Q: What are the target and the starting design, and how do they sit together?

A: The target is a nucleotidyltransferase domain-containing protein from Mesorhizobium sp., possibly a single domain of it: MKSRSLLQAAGVFEMIFACRVAGICSDWYVFGSVARGAQLPSDIDILCIVQKPGDVSAVYRASEVHLLRAPIHLRILSVENEASLNFIKRCSAVPLL

The binder is a nanobody, numbered sequentially along its chain: QVQLQESGGGLVQAGGSLRLSCAASGTTFRLSAMGWYRQAPGKERELVAGISSSGITYYADSVKSRFTISRDNAKNTVYLQMNSLKPEDTAVYYCAAKLRGGTATRYWGQGTQVTVSS

The predicted pose of the binder on its target:
């Protein structure tokens, strides 16, 4: 609840929308202190999982200008990388949208 | 590292125009997203306009249609064309660069004062 308002103010949902308008099949998560409920985090940790490995650079291109709005730390993994790394479980990442 | 130098600020009457420039030194300008931010006394610094390394732009609602951001990669320079200026646009304007990647780190210029008189 509180995390959603923080993420909205930071432009995170606008960033996600830009990627979806660009046609990128992606799933989005928050992790780190914001996922644990921090109200005044120094950074906002966001994870994006893309279906195609070639879409990693496309996500960055669509999101890049939105990353100027707030101190967002964006991590982008393919489905294959996530299957190998198990990042979502290890970092207790929470799904968005 | 990236070093940024703003120029083009000054005093202008309401309704007037200014063009700010931000010259970047360093090897990574082409790979950077660039932003213009402003800070009025007693207020938080806010993003006014941004431009991605590939030229995708963003504008705050308060300046949309009046301000235009552009970049010239050959000159390692980003510009902010400010038209129809209002007294509430008075602030110190800062250029910032965010290097390619997911890091939150930004490099800042020293700022240039813009003062819009009524």
């Amino acid at each position: 609840m509180k995390s959603r308002s923080l993420l909205q103010a930071a432009g995170v949902f606008e960033m996600i929308f830009a990627c979806r308008v660009a046609g990128i099949c992606s799933d989005w998560y928050v992790f780190g202190s914001v996922a644990r409920g921090a109200q005044l985090p120094s950074d906002i940790d966001i994870l994006c999982i893309v279906q195609k490995p070639g879409d990693v650079s496309a996500v960055y291109r669509a999101s890049e200008v939105h990353l100027l709005r707030a101190p967002i730390h964006l991590r982008i993994l393919s489905v294959e990388n996530e299957a190998s790394l198990n990042f979502i479980k290890r970092c207790s990442a929470v799904p968005l949208l | 590292q990236v070093q940024l130098q703003e120029s083009g600020g000054g005093l202008v009457q309401a309704g007037g125009s200014l063009r700010l420039s931000c010259a970047a030194s360093g090897t990574t300008f082409r790979l950077s997203a660039m932003g213009w931010y402003r800070q009025a006394p007693g207020k938080e610094r806010e993003l006014v306009a941004g431009i991605s390394s590939s030229g995708i732009t963003y504008y705050a609602d308060s300046v949309k249609s009046r301000f235009t951001i552009s970049r010239d990669n050959a000159k390692n320079t980003v510009y902010l064309q400010m038209n129809s200026l209002k007294p509430e646009d008075t602030a110190v304007y800062y250029c910032a660069a965010k290097l390619r990647g997911g890091t939150a780190t930004r490099y800042w210029g020293q700022g240039t004062q813009v003062t819009v008189s009524s």

All structures here, and all gains, losses and neutral effects, are computed estimates, not measurements.

The binder covers a target helix and the loop and strand after it. Binder A33 in CDR1 and S52, S53 and Y58 in CDR2 gather around target E64, V65, L68 and R69, while framework Y37 and L47 meet target L68. CDR3 reaches from target Y60 to L74. Each step mutates the parent sequence, meaning the best design so far.

Q: Does S52R tend to improve or spoil binding?

A: It is predicted to spoil it badly. Binder S52 rests against target E64, and with arginine no reliable complex emerges. Despite the complementary charge, arginine is probably too long for this spot.

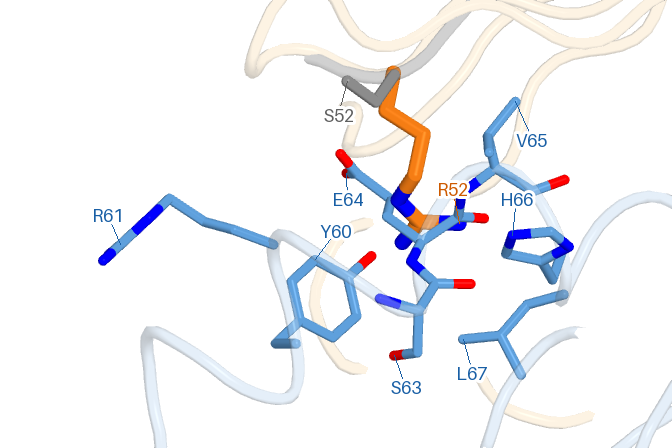
S52R overlaid on the parent pose near target R61, E64 and V65, with the old side chain gray, the new one orange and target residues blue. Only one of the repeated predictions is pictured each time, with dashes for its possible hydrogen bonds; the discussion ignores those that don't recur across predictions.

Q: What is the expected effect of A33K?

A: It is expected to diminish binding greatly. The methyl group of binder A33 nestles against target E64 and L68. Lysine leaves the placement uncertain, plausibly because a long, charged chain cannot fit there.

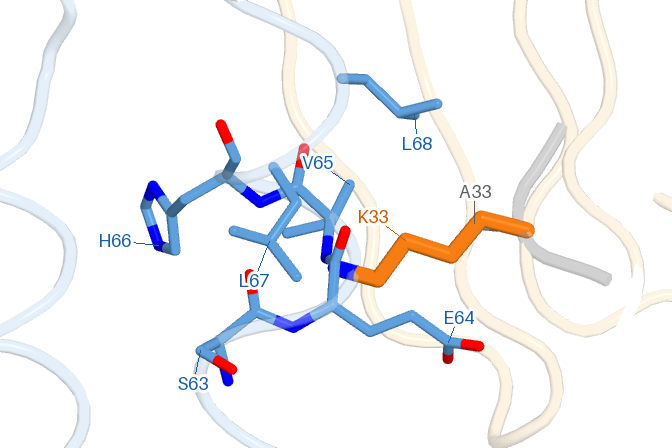
A33K overlaid on the parent pose near target E64, L67 and L68.

Q: Would S53T leave binding unaffected?

A: No, predicted binding rises. Binder S53 hydrogen-bonds to target E64 through both backbone and side chain. Threonine keeps both bonds and also packs against E64, probably thanks to its extra methyl group. S53T joins the parent sequence.

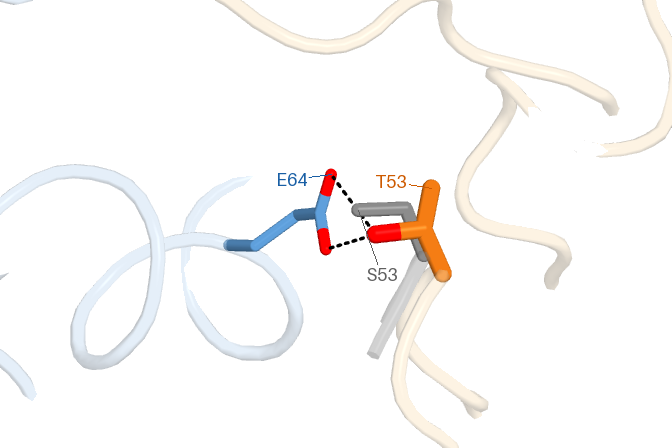
S53T beside target E64.

Q: Does I51V help or hurt?

A: It seems to do neither in the predictions. Either residue at this CDR2 position only grazes target V65 and L68. Binder A104 gains a backbone hydrogen bond to target H73, without a clear benefit, so I51 stays.

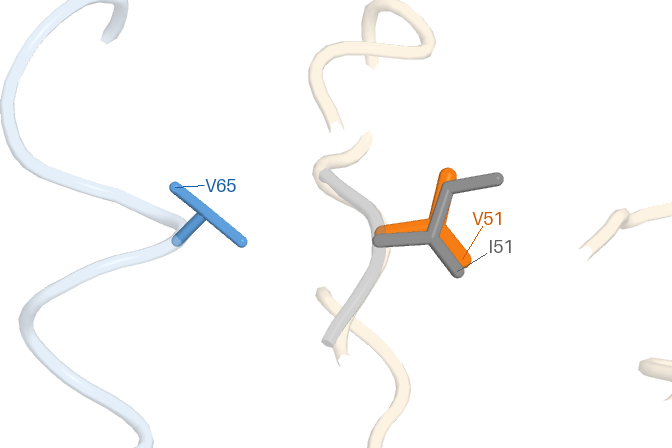
I51V near target V65.

Q: What should A33M do?

A: It is expected to weaken binding sharply. Alanine's fit against target E64 and L68 gives way to no dependable arrangement. Methionine is uncharged yet fares like lysine, which suggests that size is the problem.

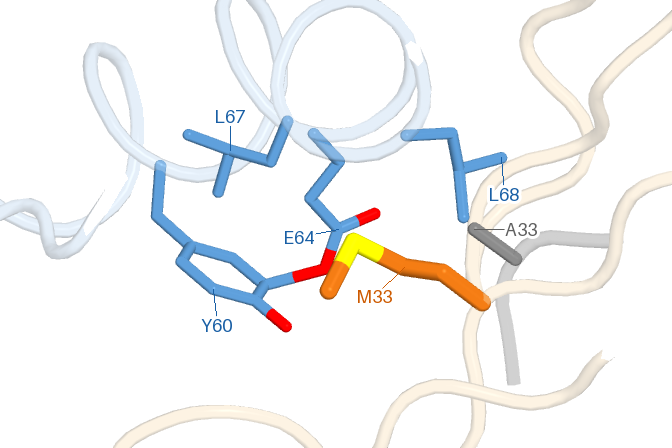
A33M near target Y60, E64, L67 and L68.

Q: Is it true that T103Y makes no difference?

A: Yes, predicted binding is essentially unaffected. Threonine at this CDR3 position only brushes target I72 and H73, and the larger ring does no more. The parent sequence keeps T103.

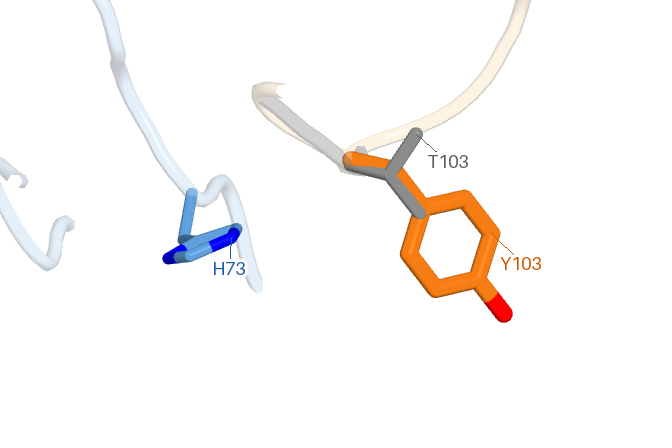
T103Y near target H73.

Q: Do S52E and T53Y together improve or spoil binding?

A: They are predicted to spoil it severely. Both original residues touch target E64, and the variant has no trustworthy pose. Glutamate may repel E64, and tyrosine may be too bulky to replace threonine's hydrogen bonding, but their effects cannot be separated.

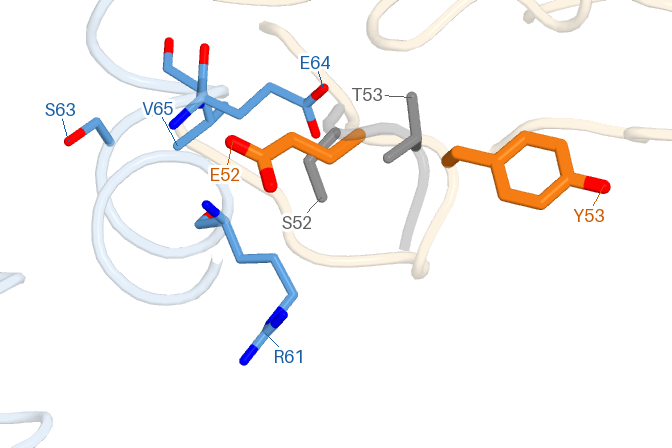
S52E and T53Y overlaid on the parent pose near target R61, E64 and V65.

Q: What is expected of S52N?

A: It is expected to diminish binding. Asparagine still packs against target E64, and adds hydrogen bonds to it and to the backbone of target R61. However, binder T53 loses both its bonds and its packing with E64. The new bonds apparently cost a better arrangement next door, so S52 stays.

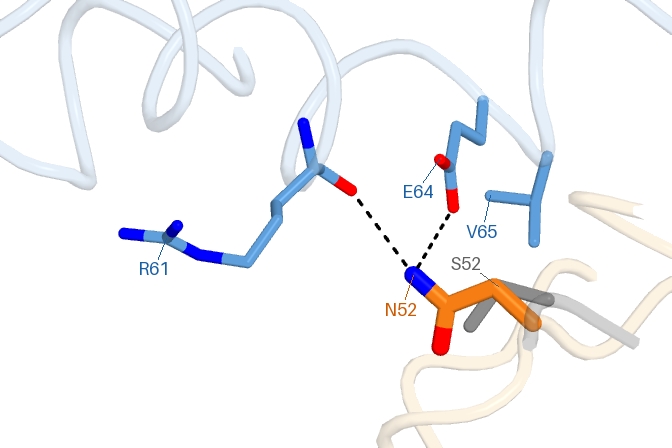
S52N with target R61, E64 and V65.

Q: Would G50I with R106E leave binding unchanged?

A: No, predicted binding drops steeply. In the parent sequence, G50 in CDR2 lies just by target V65 and L68, and R106 in CDR3 bonds to the backbone of target L68. The mutated binder shifts: I50 meets target L40, and E106 bonds to the backbone of target Q39 and L40. Binder L47, T53 and G102 lose their contacts with target L68, E64 and L74, respectively. Either mutation could be responsible.

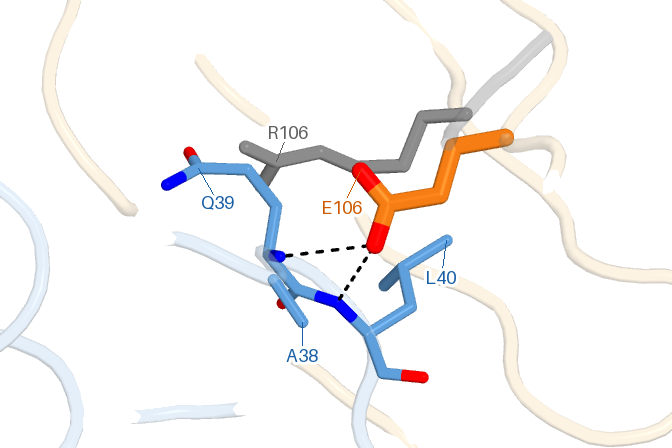
R106E near target A38, Q39 and L40, with the earlier binder overlaid on the new pose.

Q: Do M34Y and R106H together help or hurt?

A: They are predicted to help. Y34 in CDR1, like methionine, hardly reaches target L68, and H106 preserves arginine's bond to that residue's backbone. Binder S32, Y37 and A104 gain packing against target E64, L68 and D43, respectively, while binder S52 loses its contact with E64 and T53 its hydrogen bonds. The interface seems to settle differently, and neither mutation can be credited alone. Both enter the parent sequence.

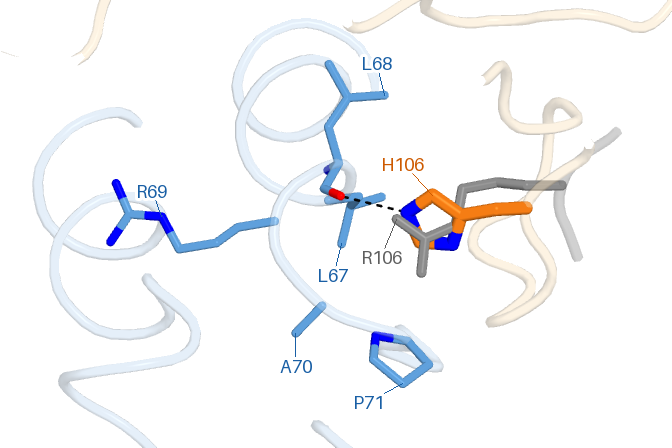
R106H with target L68, R69 and A70.

Q: What is the expected effect of I51V on this parent sequence?

A: It is expected to enhance binding. Valine still only skims target V65 and L68, but binder S52 and T53 recover their packing and hydrogen bonds with target E64, while binder S32 lets go of it. The smaller residue may help CDR2 reseat. That would explain why it was neutral earlier, when those contacts were intact. I51V is carried forward.

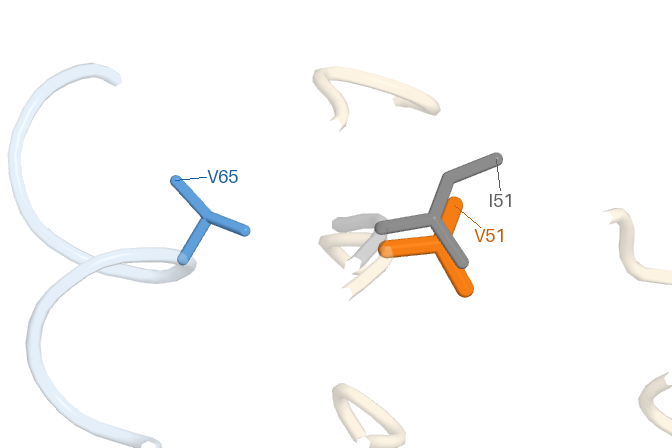
I51V close to target V65.

Q: Would G102T with A104I leave binding unaffected?

A: No, binding is predicted to fall. Binder G102 pairs backbone to backbone with target L74, and A104 lies against target D43, P71 and H73. T102 makes no lasting contact, and I104 merely grazes D43. Binder K98 also loses its bonds to the backbone of target L67, A70 and I72, despite new packing by binder S52 and R100. The branched side chains probably unseat CDR3, so neither is kept.

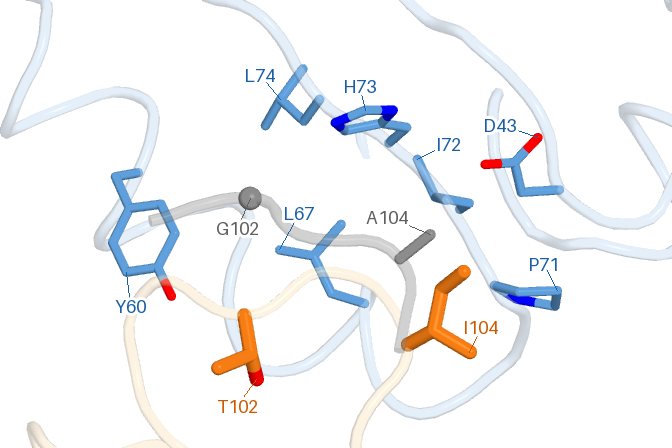
G102T and A104I near target D43, P71, H73 and L74.

Q: Does G50T improve or spoil binding?

A: It is predicted to spoil it badly. Binder G50 has little contact with target V65 and L68, yet with threonine no convincing complex forms. Glycine may matter for the space it leaves beside the helix.

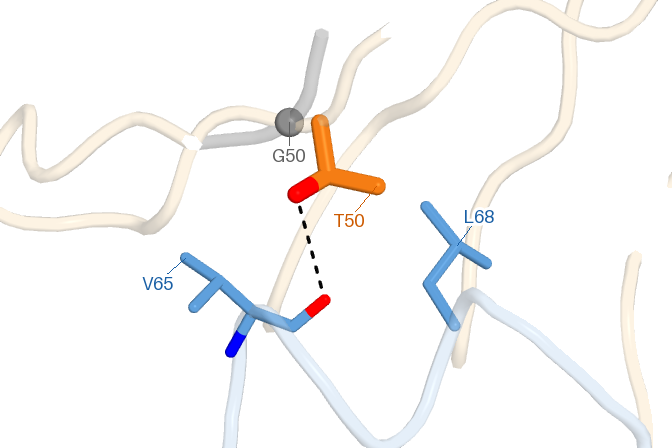
G50T near target V65 and L68.

Q: What should K98R with G102Y do?

A: The pair is expected to diminish binding. Binder K98 bonds to the backbone of target L67, A70 and I72, and packs against L67 and L68. Arginine retains only the I72 bond and L67 packing, perhaps because its flat tip suits those backbone oxygens less than lysine's compact amine. Y102 trades the backbone pairing with target L74 for a bond to H73 and packing along target H73 to R75. Binder A104 and H106 also lose contact with target D43 and A70, respectively. The loss cannot be assigned to one mutation, and neither is kept.

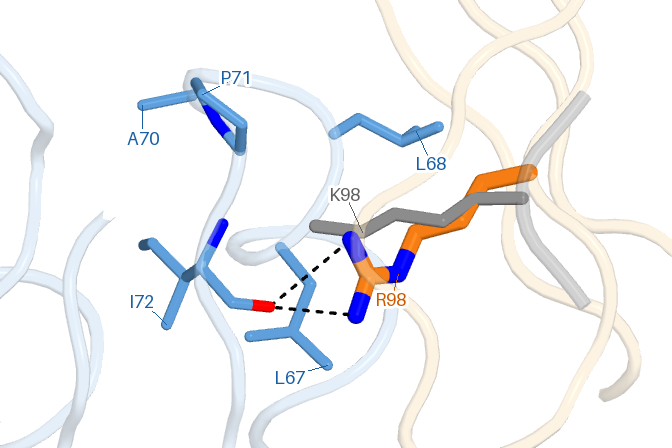
K98R with target L67, L68, A70 and I72.

Q: Is it true that G50S has no effect?

A: No, predicted binding drops sharply. Even serine in place of glycine near target V65 and L68 yields no reliable pose. Along with the threonine and isoleucine variants, this suggests that there is no room for a side chain, or that the binder needs glycine's backbone flexibility.

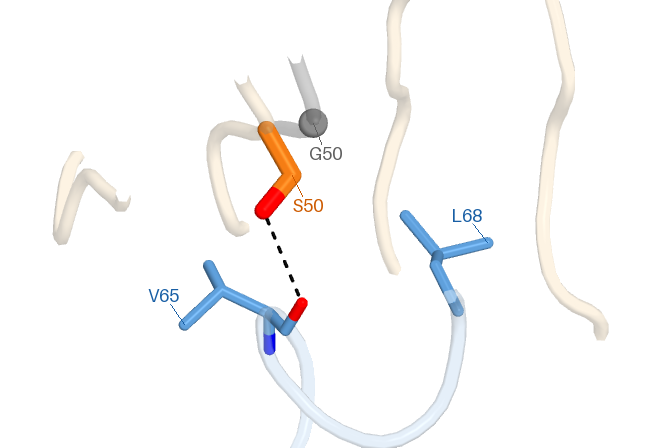
G50S near target V65 and L68.

Q: Does G102W help or hurt?

A: It is predicted to hurt greatly. The backbone pairing with target L74 disappears, and tryptophan finds no stable contact. Binder K98 also loses its packing on target L68 and its bond to target A70. All three replacements for G102 lose the L74 pairing, so glycine probably allows the loop shape it requires.

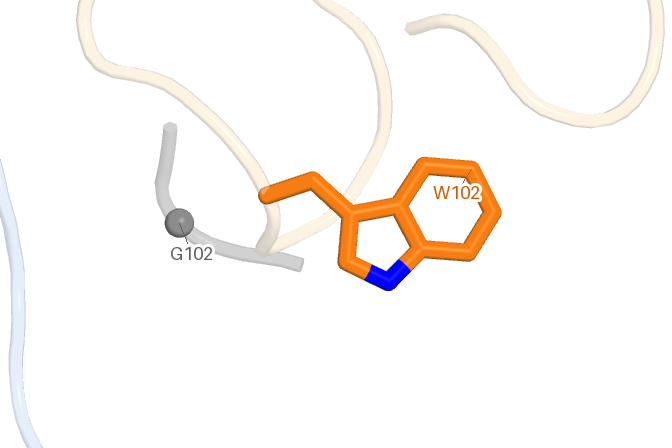
G102W, with the earlier binder overlaid on the new pose and no target residue near enough to be drawn.

Q: Which design comes out best?

A: The one carrying M34Y, I51V, S53T and R106H, which is predicted to bind far better than the start and has a confidently modelled interface: QVQLQESGGGLVQAGGSLRLSCAASGTTFRLSAYGWYRQAPGKERELVAGVSTSGITYYADSVKSRFTISRDNAKNTVYLQMNSLKPEDTAVYYCAAKLRGGTATHYWGQGTQVTVSS

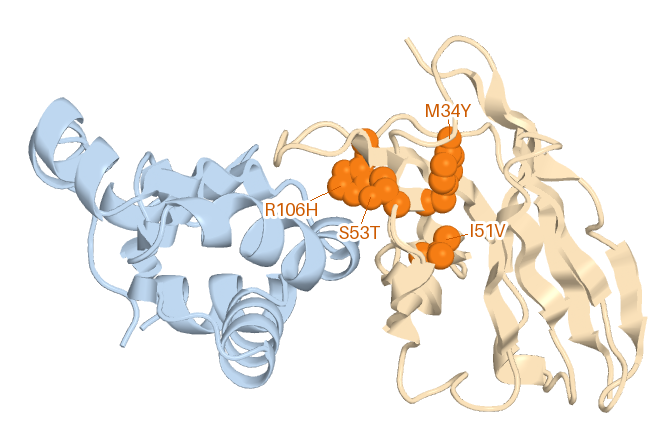
The whole final complex, with the target pale blue, the binder pale orange and side chains that differ from the start as orange spheres.

Q: What does this target want from a binder?

A: Along the target helix, the predictions favor small binder residues: alanine at 33, glycine at 50, serine at 52, and threonine at 53 to hydrogen-bond with target E64. Binder Y37, L47 and Y58 supply larger side chains around target V65, L68 and R69.

In CDR3, they favor side chains that bond to exposed target backbone, with K98 reaching L67, A70 and I72, and H106 reaching L68. Binder G102 pairs with target L74, and the compact A104 fits against target D43, P71 and H73. H106 is favored together with Y34, and V51 helps once both are present, while position 103 tolerates tyrosine without gain.

They disfavor enlarging binder positions 33, 50, 52 or 102, even to offer target E64 an opposite charge, and adding contacts at the expense of the hydrogen bonds made by binder T53, K98 and G102.